# Tuning a nanobody against a sigma factor region 4 protein

The target is an RNA polymerase sigma factor 70 region 4 type 2 domain-containing protein from Bacillota.

Target sequence: MIKMNEKKLNMFAKQEEYAALRNFIKIVESSGEGGMAASVKRAIDRELTRRQRQMVYMYYLEQMRMQDIADELGLSISSVSRTIKRGRRRLKSCLRYGGKALMDAMED

Starting nanobody, numbered sequentially like the target: QVQLQESGGGLVQPGGSLRLSCAASGFMFEFNAMYWVRQAPEKGLEWVSVIKFDDDDKYYADSVKGRFTVSRDNAKNTLYLQMNSLKPEDAAQYYCAKKEYSGGGQVTLVRGQGTQVTVSS

Computed backbone of the complex, before any changes:
């Protein structure tokens, strides 16, 4: 069993969160049909502002760095970081209340 | 996968007009800045125009300002270039393009097969 210090555990947890949110977005956006995925997509559209959704998708789906997003949108890195943080919080809420069931069903 | 398909090129006389289209699929079109670039024989790739995320967020190379208009229809995943007052120096293979990020700061330009614009009397 490999012992991990607290710094590596925190970094691992952040990598898992990134991967989970990226996978969630990929599943939601790959479902063009109706059903549960379409309902979850509509919830994301309602819960996130247009700017939050844009930046979260750029960050997780397009895998852009925050600096790349800032350059593309003509914004400061601090503004991008703040917007992604807020959008991430909303996305995690969507995952907890509806998206987890979708993700679990897809993994079976 | 990212697919970009240009169309609308052709032969036109000097002073004429053409409208290019680019059908896009395989990515979130509305969340990508879209570019027009062109290449004439034995020349490098030349940037023509970019349209970002707002209707007012359009930019043009000096050589085409006032003559070309870029636009997009996010509902149809389609990019357009209206080319007016065409000149012989505008003759080129025209490509629509987007940036693709690979993490770690690497950026590549993904483009379609292009559409030929020929300007001759």
């Amino acid at each position: 069993m490999i012992k991990m210090n607290e710094k590596k555990l925190n970094m691992f947890a952040k990598q898992e969160e990134y991967a989970a949110l990226r996978n969630f977005i990929k599943i939601v956006e790959s479902s063009g049909e109706g059903g549960m995925a379409a309902s979850v997509k509509r919830a994301i559209d309602r819960e996130l502002t247009r700017r939050q959704r844009q930046m979260v998708y750029m960050y997780y789906l397009e895998q852009m760095r925050m600096q790349d997003i800032a350059d593309e949108l003509g914004l400061s890195i601090s503004s991008v970081s703040r917007t992604i943080k807020r959008g991430r919080r909303r996305l995690k809420s969507c995952l907890r209340y509806g998206g987890k069931a979708l993700m679990d069903a897809m993994e079976d | 996968q990212v697919q970009l398909q240009e169309s609308g090129g052709g032969l036109v006389q000097p002073g004429g007009s053409l409208r290019l289209s680019c059908a896009a699929s395989g990515f979130m079109f509305e969340f990508n800045a879209m570019y027009w670039v062109r290449q004439a024989p034995e020349k490098g790739l030349e940037w023509v125009s970019v349209i970002k995320f707002d209707d007012d967020d359009k930019y043009y190379a000096d050589s085409v300002k006032g003559r070309f208009t870029v636009s997009r229809d996010n509902a149809k995943n389609t990019l357009y270039l209206q080319m007016n007052s065409l000149k012989p120096e505008d003759a080129a293979q025209y490509y629509c393009a987007k940036k693709e990020y690979s993490g770690g700061g690497q950026v590549t330009l993904v483009r379609g097969q292009g559409t030929q614009v020929t300007v001759s009397s």

All structures and outcomes here are computed predictions, and none has been tested by experiment.

## 1. M28R and F31D

Q: In the binder's CDR1 loop, M28 rests against target E29 and Y57, and F31 against target R53, Q54 and Y57. With M28R and F31D, is the binder predicted to become less sticky?

A: Yes, far less sticky, so the starting design remains the incumbent. The mutant cannot be placed reliably on the target. Charging two hydrophobic positions probably spoils the packing around target Y57, though neither mutation can be blamed alone.

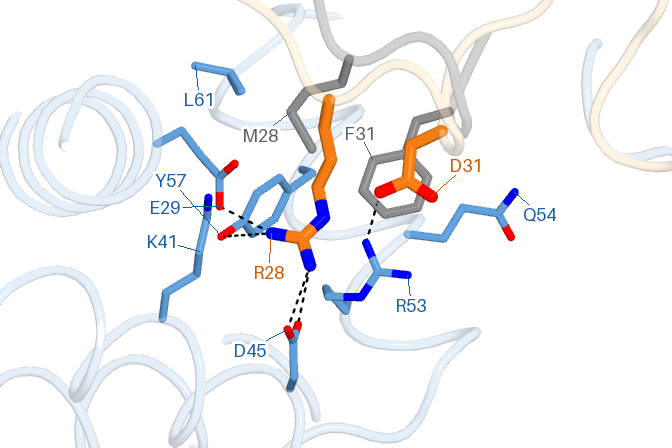
M28R and F31D near target E29, R53, Q54 and Y57, with old side chains gray, new ones orange and target residues blue. These views use one predicted model apiece and draw its polar contacts as dashes; the text goes by what most predictions agree on, which may be fewer bonds.

## 2. N32K and G105Y

Q: Binder N32 in CDR1 grazes target E62, and G105 in CDR3 grazes target R65. Would N32K with G105Y tighten or loosen the modelled grip?

A: Loosen it, according to the prediction, and both mutations are dropped. No dependable binding arrangement emerges. Lysine near a glutamate looks attractive, but both replacements are larger, and either may crowd the edge of the interface.

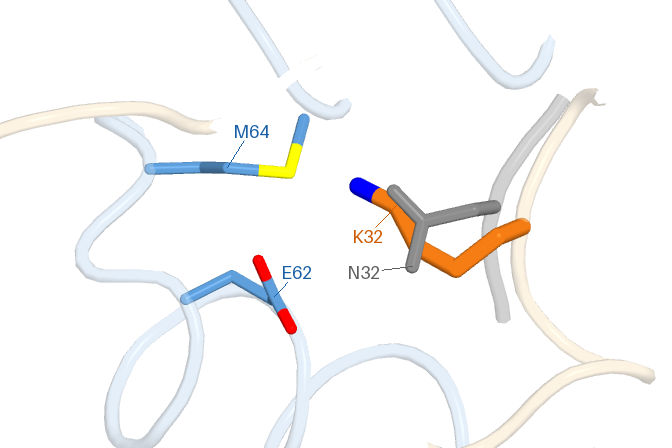
N32K with target E62 and M64.

## 3. F31E and Y101W

Q: Binder F31 lies against target R53, Q54 and Y57. In CDR3, Y101 lies against target M64 and D68 and hydrogen-bonds to E72. Do F31E and Y101W reduce predicted affinity?

A: Yes, predicted affinity decreases sharply, and the incumbent stays. The mutant's placement is too uncertain to read contacts from. Glutamate removes an aromatic surface, while tryptophan adds bulk and lacks tyrosine's hydroxyl. Either change could be responsible.

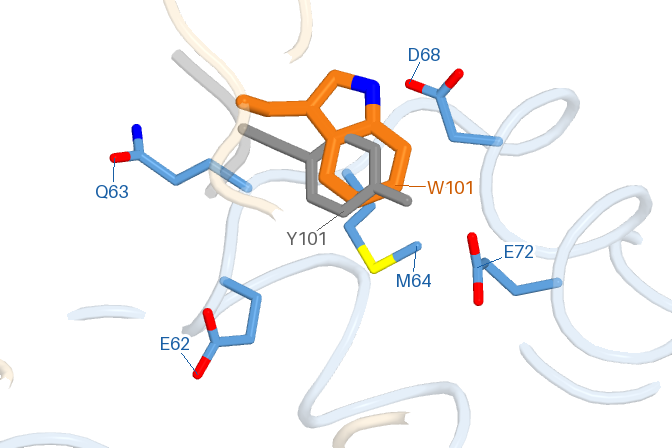
Y101W laid onto the earlier design's pose, with target M64, D68 and E72.

## 4. K98Y

Q: Binder K98 in CDR3 forms a salt bridge with target E62. Is K98Y a good idea or a bad idea for predicted binding?

A: A bad idea: computed binding drops steeply, and lysine stays. The mutant has no well-defined position on the target. Because this mutation comes alone, it suggests that the charge pair with target E62 matters, although a rigid ring may also fit poorly where a flexible chain lay.

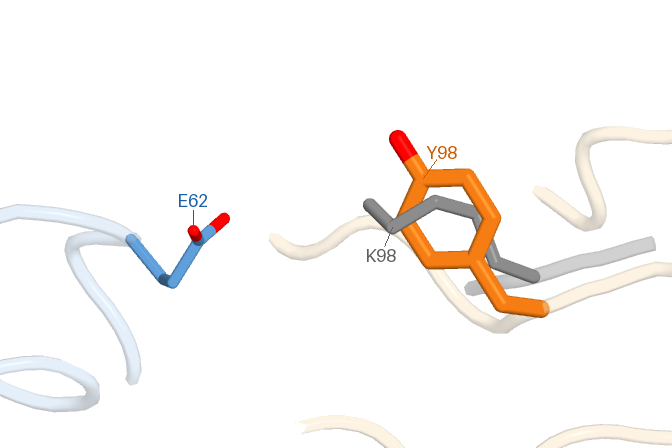
K98Y with target E62.

## 5. N32T

Q: Binder N32, next to F31 in CDR1, makes only glancing contact with target E62. Does predicted binding rise after N32T?

A: Yes, it is predicted to rise, and N32T joins the incumbent. T32 has no lasting contact with the target, but nearby binder E30 switches its salt bridge from target R53 to R50. The branched threonine may settle the loop differently, helping indirectly through its neighbours.

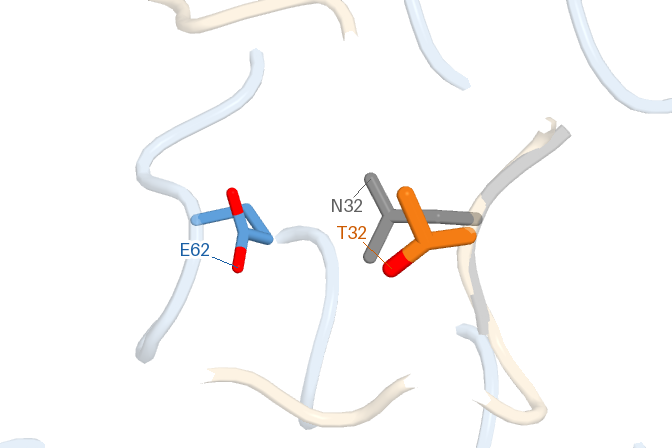
N32T with target E62.

## 6. K99D

Q: Binder K99 in CDR3 makes a salt bridge with target E72. With K99D, is the binder expected to become less sticky?

A: Yes, much less sticky in the prediction, so K99 is retained. No trustworthy bound structure results. The reversal would put a negative side chain near a negative one, probably turning attraction into repulsion along an acidic stretch of the target.

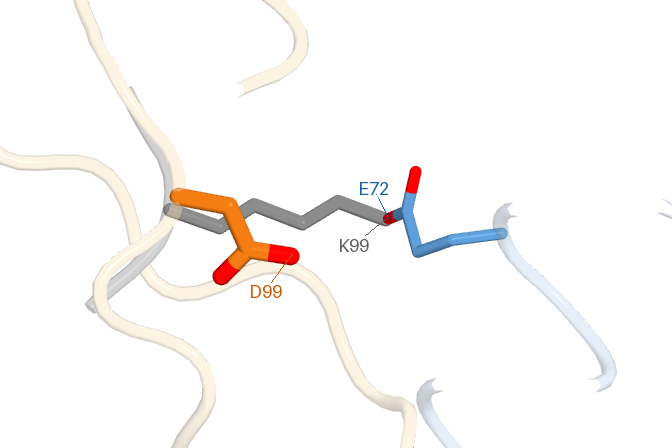
K99D laid onto the earlier design's pose, with target E72.

## 7. D57N and K99R

Q: Binder D57 in CDR2 has no regular target partner, while K99 pairs with target E72. Would D57N with K99R tighten or loosen the computed grip?

A: Loosen it, as modelled, and neither mutation is kept. N57 still has no partner, and R99 only brushes target E72, without the salt bridge. Positive charge alone may be insufficient, since arginine's broad tip needs a different geometry from lysine's. An indirect cost from D57N is also possible.

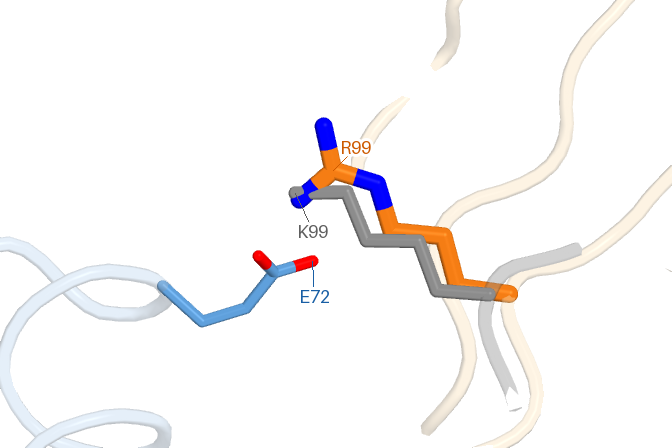
K99R with target E72.

## 8. Y101R

Q: Binder Y101 sets its ring against target M64 and D68 and makes a hydrogen bond with E72. Does Y101R reduce the binder's predicted affinity?

A: Yes, computed affinity decreases greatly, and tyrosine stays. Where the mutant would sit is unclear. Arginine complements the nearby acids on paper, so the result suggests that the shape and packing of the tyrosine ring matter more here than added positive charge.

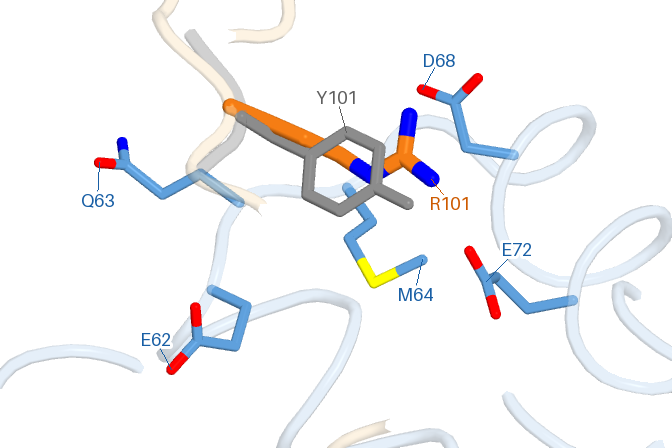
Y101R laid onto the earlier design's pose, with target M64, D68 and E72.

## 9. K52T

Q: Binder K52 in CDR2 just reaches target D71 and E72. Is K52T a good idea or a bad idea for modelled binding?

A: A bad idea: predicted binding drops a long way, and the incumbent stands. The mutant lacks a convincing docked arrangement. A long, positive side chain can attract two acids with little direct contact, and short, neutral threonine probably forfeits that pull.

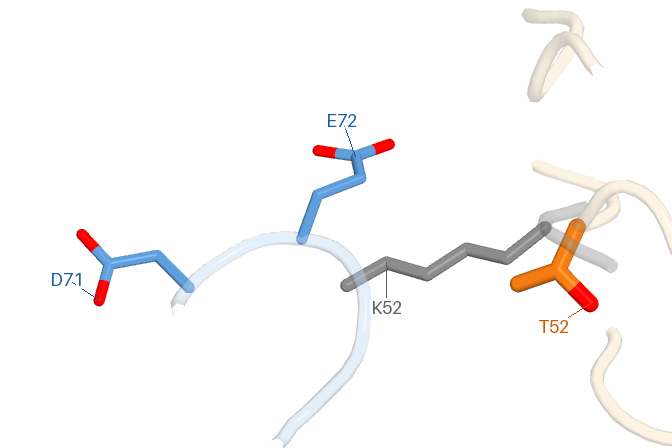
K52T with target D71 and E72.

## 10. E30W and F31E

Q: In the incumbent's CDR1, E30 forms a salt bridge with target R50, and F31 nestles among target R50, R53, Q54 and Y57. Do E30W and F31E enhance predicted binding?

A: No, they are predicted to reduce it severely, and both are discarded. The new contacts cannot be assigned with confidence. The loop still carries an acid and an aromatic residue, but in reverse order, which probably suits neither the charge pair nor the packing. Their separate costs are unknown.

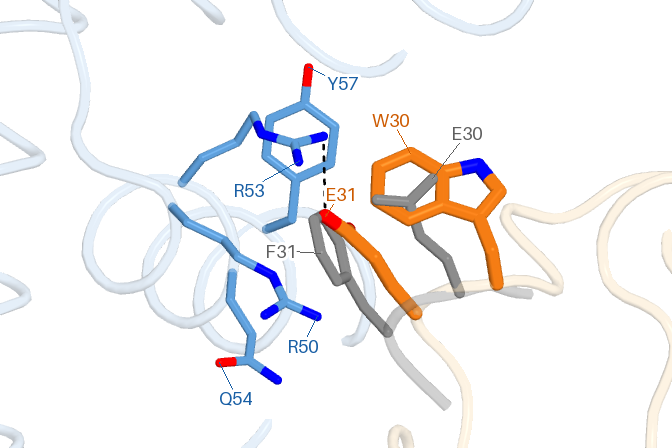
E30W and F31E with target R50, R53, Q54 and Y57.

## 11. F53L

Q: Binder F53 in CDR2 presses against target M58, E72 and L73. Does computed binding rise after F53L?

A: No, it is predicted to fall, so phenylalanine stays. L53 leans on target Q54 in place of those partners. Leucine is also hydrophobic, but it seems to lack the reach and flat face needed to cover target M58 and L73.

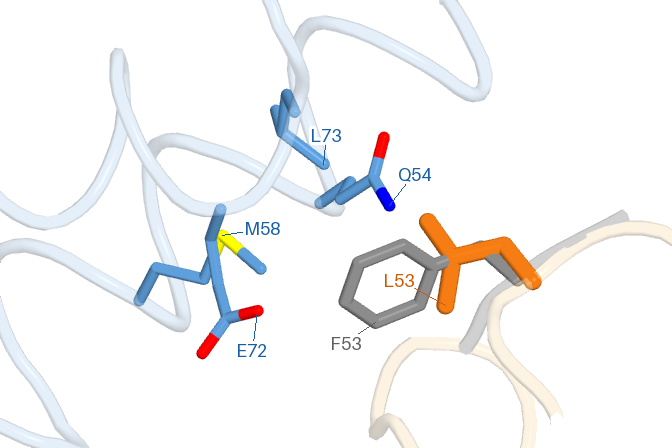
F53L with target Q54, M58, E72 and L73.

## 12. M28V and S102D

Q: Binder M28 sits against target E29 and Y57, while S102 in CDR3 has no persistent target contact. With M28V and S102D, is the binder predicted to become less sticky?

A: No, it is predicted to become stickier, and both mutations are carried forward with N32T. V28 keeps methionine's partners, D102 lightly touches target Q63, and binder G103 gains a backbone-to-backbone hydrogen bond with Q63. Valine may offer similar packing with less flexibility, or aspartate may reposition CDR3. The credit cannot be divided.

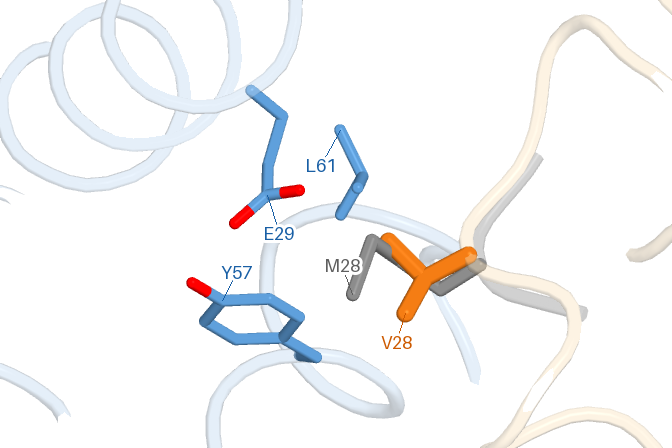
M28V with target E29, Y57 and L61.

## 13. A33V and D56N

Q: Binder A33 in CDR1 skims target E72, and D56 in CDR2 makes no consistent contact. Would A33V with D56N tighten or loosen the predicted grip?

A: Neither, likely. Modelled binding is about the same, so the incumbent continues without them. V33 still only skims target E72, and N56 gains no partner. Both positions seem to tolerate these modest changes, although opposing effects could be cancelling.

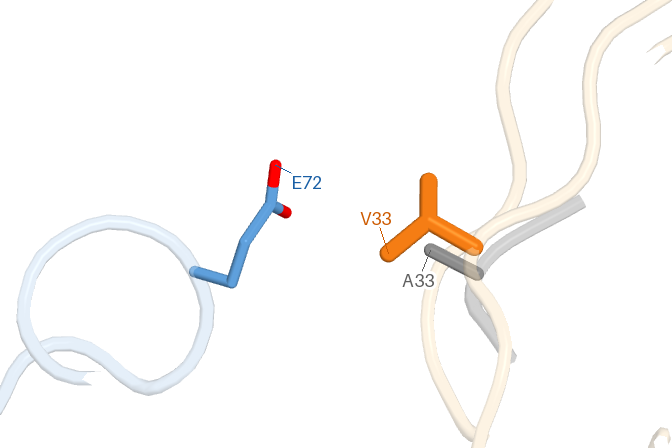
A33V with target E72.

## 14. V28Y

Q: Binder V28 in CDR1 is tucked against target E29 and Y57. Does V28Y reduce the binder's modelled affinity?

A: Yes, predicted affinity decreases, and valine stays. Y28 still meets target Y57 and adds a hydrogen bond to it involving the backbone, but loses the packing against target E29. The larger ring may fit this spot less well, at a cost the new bond does not repay.

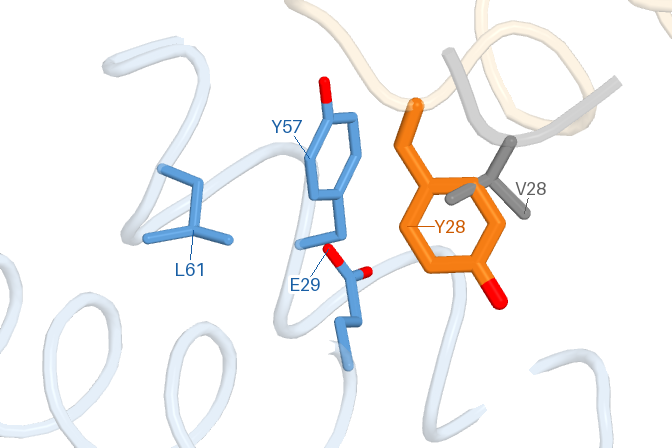
V28Y with target E29, Y57 and L61.

## 15. D54S and E100R

Q: Neither binder D54 in CDR2 nor E100 in CDR3 stays in contact with the target. Do D54S and E100R enhance computed binding?

A: Yes, they enhance predicted binding, and both enter the incumbent. S54 and R100 have no stable partners either, so contacts do not explain the gain. Together the mutations remove two negative charges and add a positive one, which may suit the acidic target surface around E62, D68 and E72. Neither is tested alone.

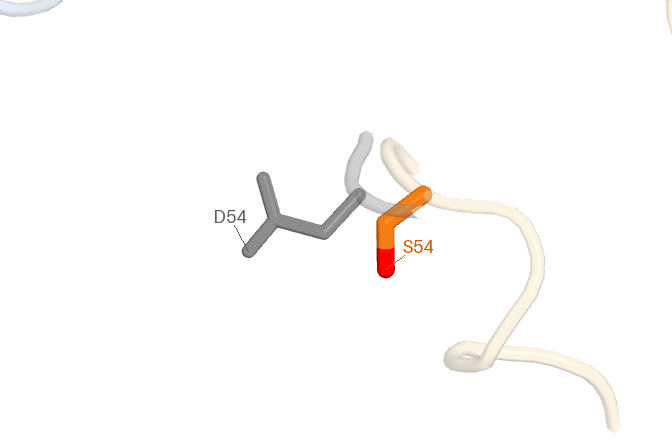
D54S, with no target residue close enough to be drawn.

## 16. V28F

Q: Binder V28 still rests on target E29 and Y57. Is V28F a good idea or a bad idea for predicted binding?

A: A bad idea: modelled binding drops, and V28 remains. F28 keeps both partners and also reaches target L61, so lost contacts are not the explanation. As with tyrosine, accommodating a bulky ring may strain CDR1 or shift its neighbours.

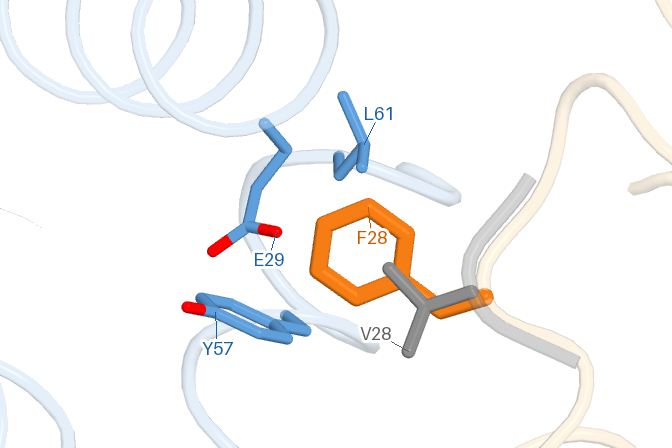
V28F with target E29, Y57 and L61.

## The resulting design

The best design is mutant 15, which carries M28V, N32T, D54S, E100R and S102D. It is predicted to bind far better than the starting nanobody, with moderate confidence in the modelled interface.

Final sequence: QVQLQESGGGLVQPGGSLRLSCAASGFVFEFTAMYWVRQAPEKGLEWVSVIKFSDDDKYYADSVKGRFTVSRDNAKNTLYLQMNSLKPEDAAQYYCAKKRYDGGGQVTLVRGQGTQVTVSS

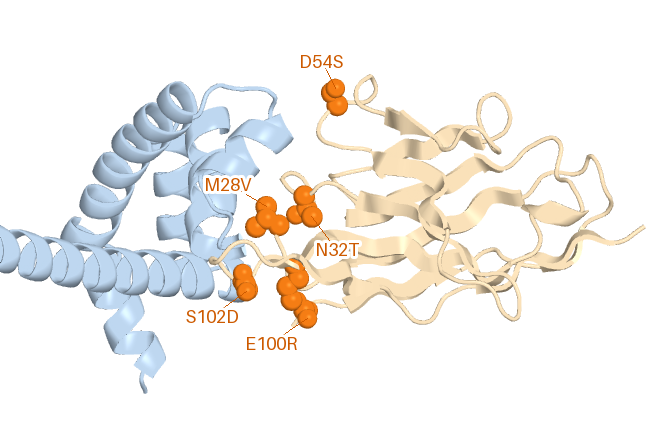
The whole final complex, with the target pale blue, the binder pale orange and side chains that differ from the start as orange spheres.

## What this target wants from a binder

The predictions favor three aromatic anchors on the binder: F31 against target R50, R53, Q54 and Y57; F53 against target M58, E72 and L73; and Y101 against target M64 and D68. Single mutations support the last two, whereas F31 is only ever changed alongside another residue. At binder position 28, compact valine suits target E29 and Y57 better than either ring tried.

They also favor lysines facing the target's acids. In the final model, binder K98 pairs with target E62 and binder K52 with target E72. Binder K99 looks worth keeping too, although its earlier salt bridge is not among the final contacts. Elsewhere, binder E30 pairs with target R50, and the backbone of binder G103 bonds to that of target Q63.

Away from the main contacts, the predictions favor binder T32 and the combination of S54 and R100, while D102 is supported only together with V28. They argue against replacing the aromatic anchors with charged residues, shrinking F53 to leucine, giving up the interface lysines, or adding a ring at position 28.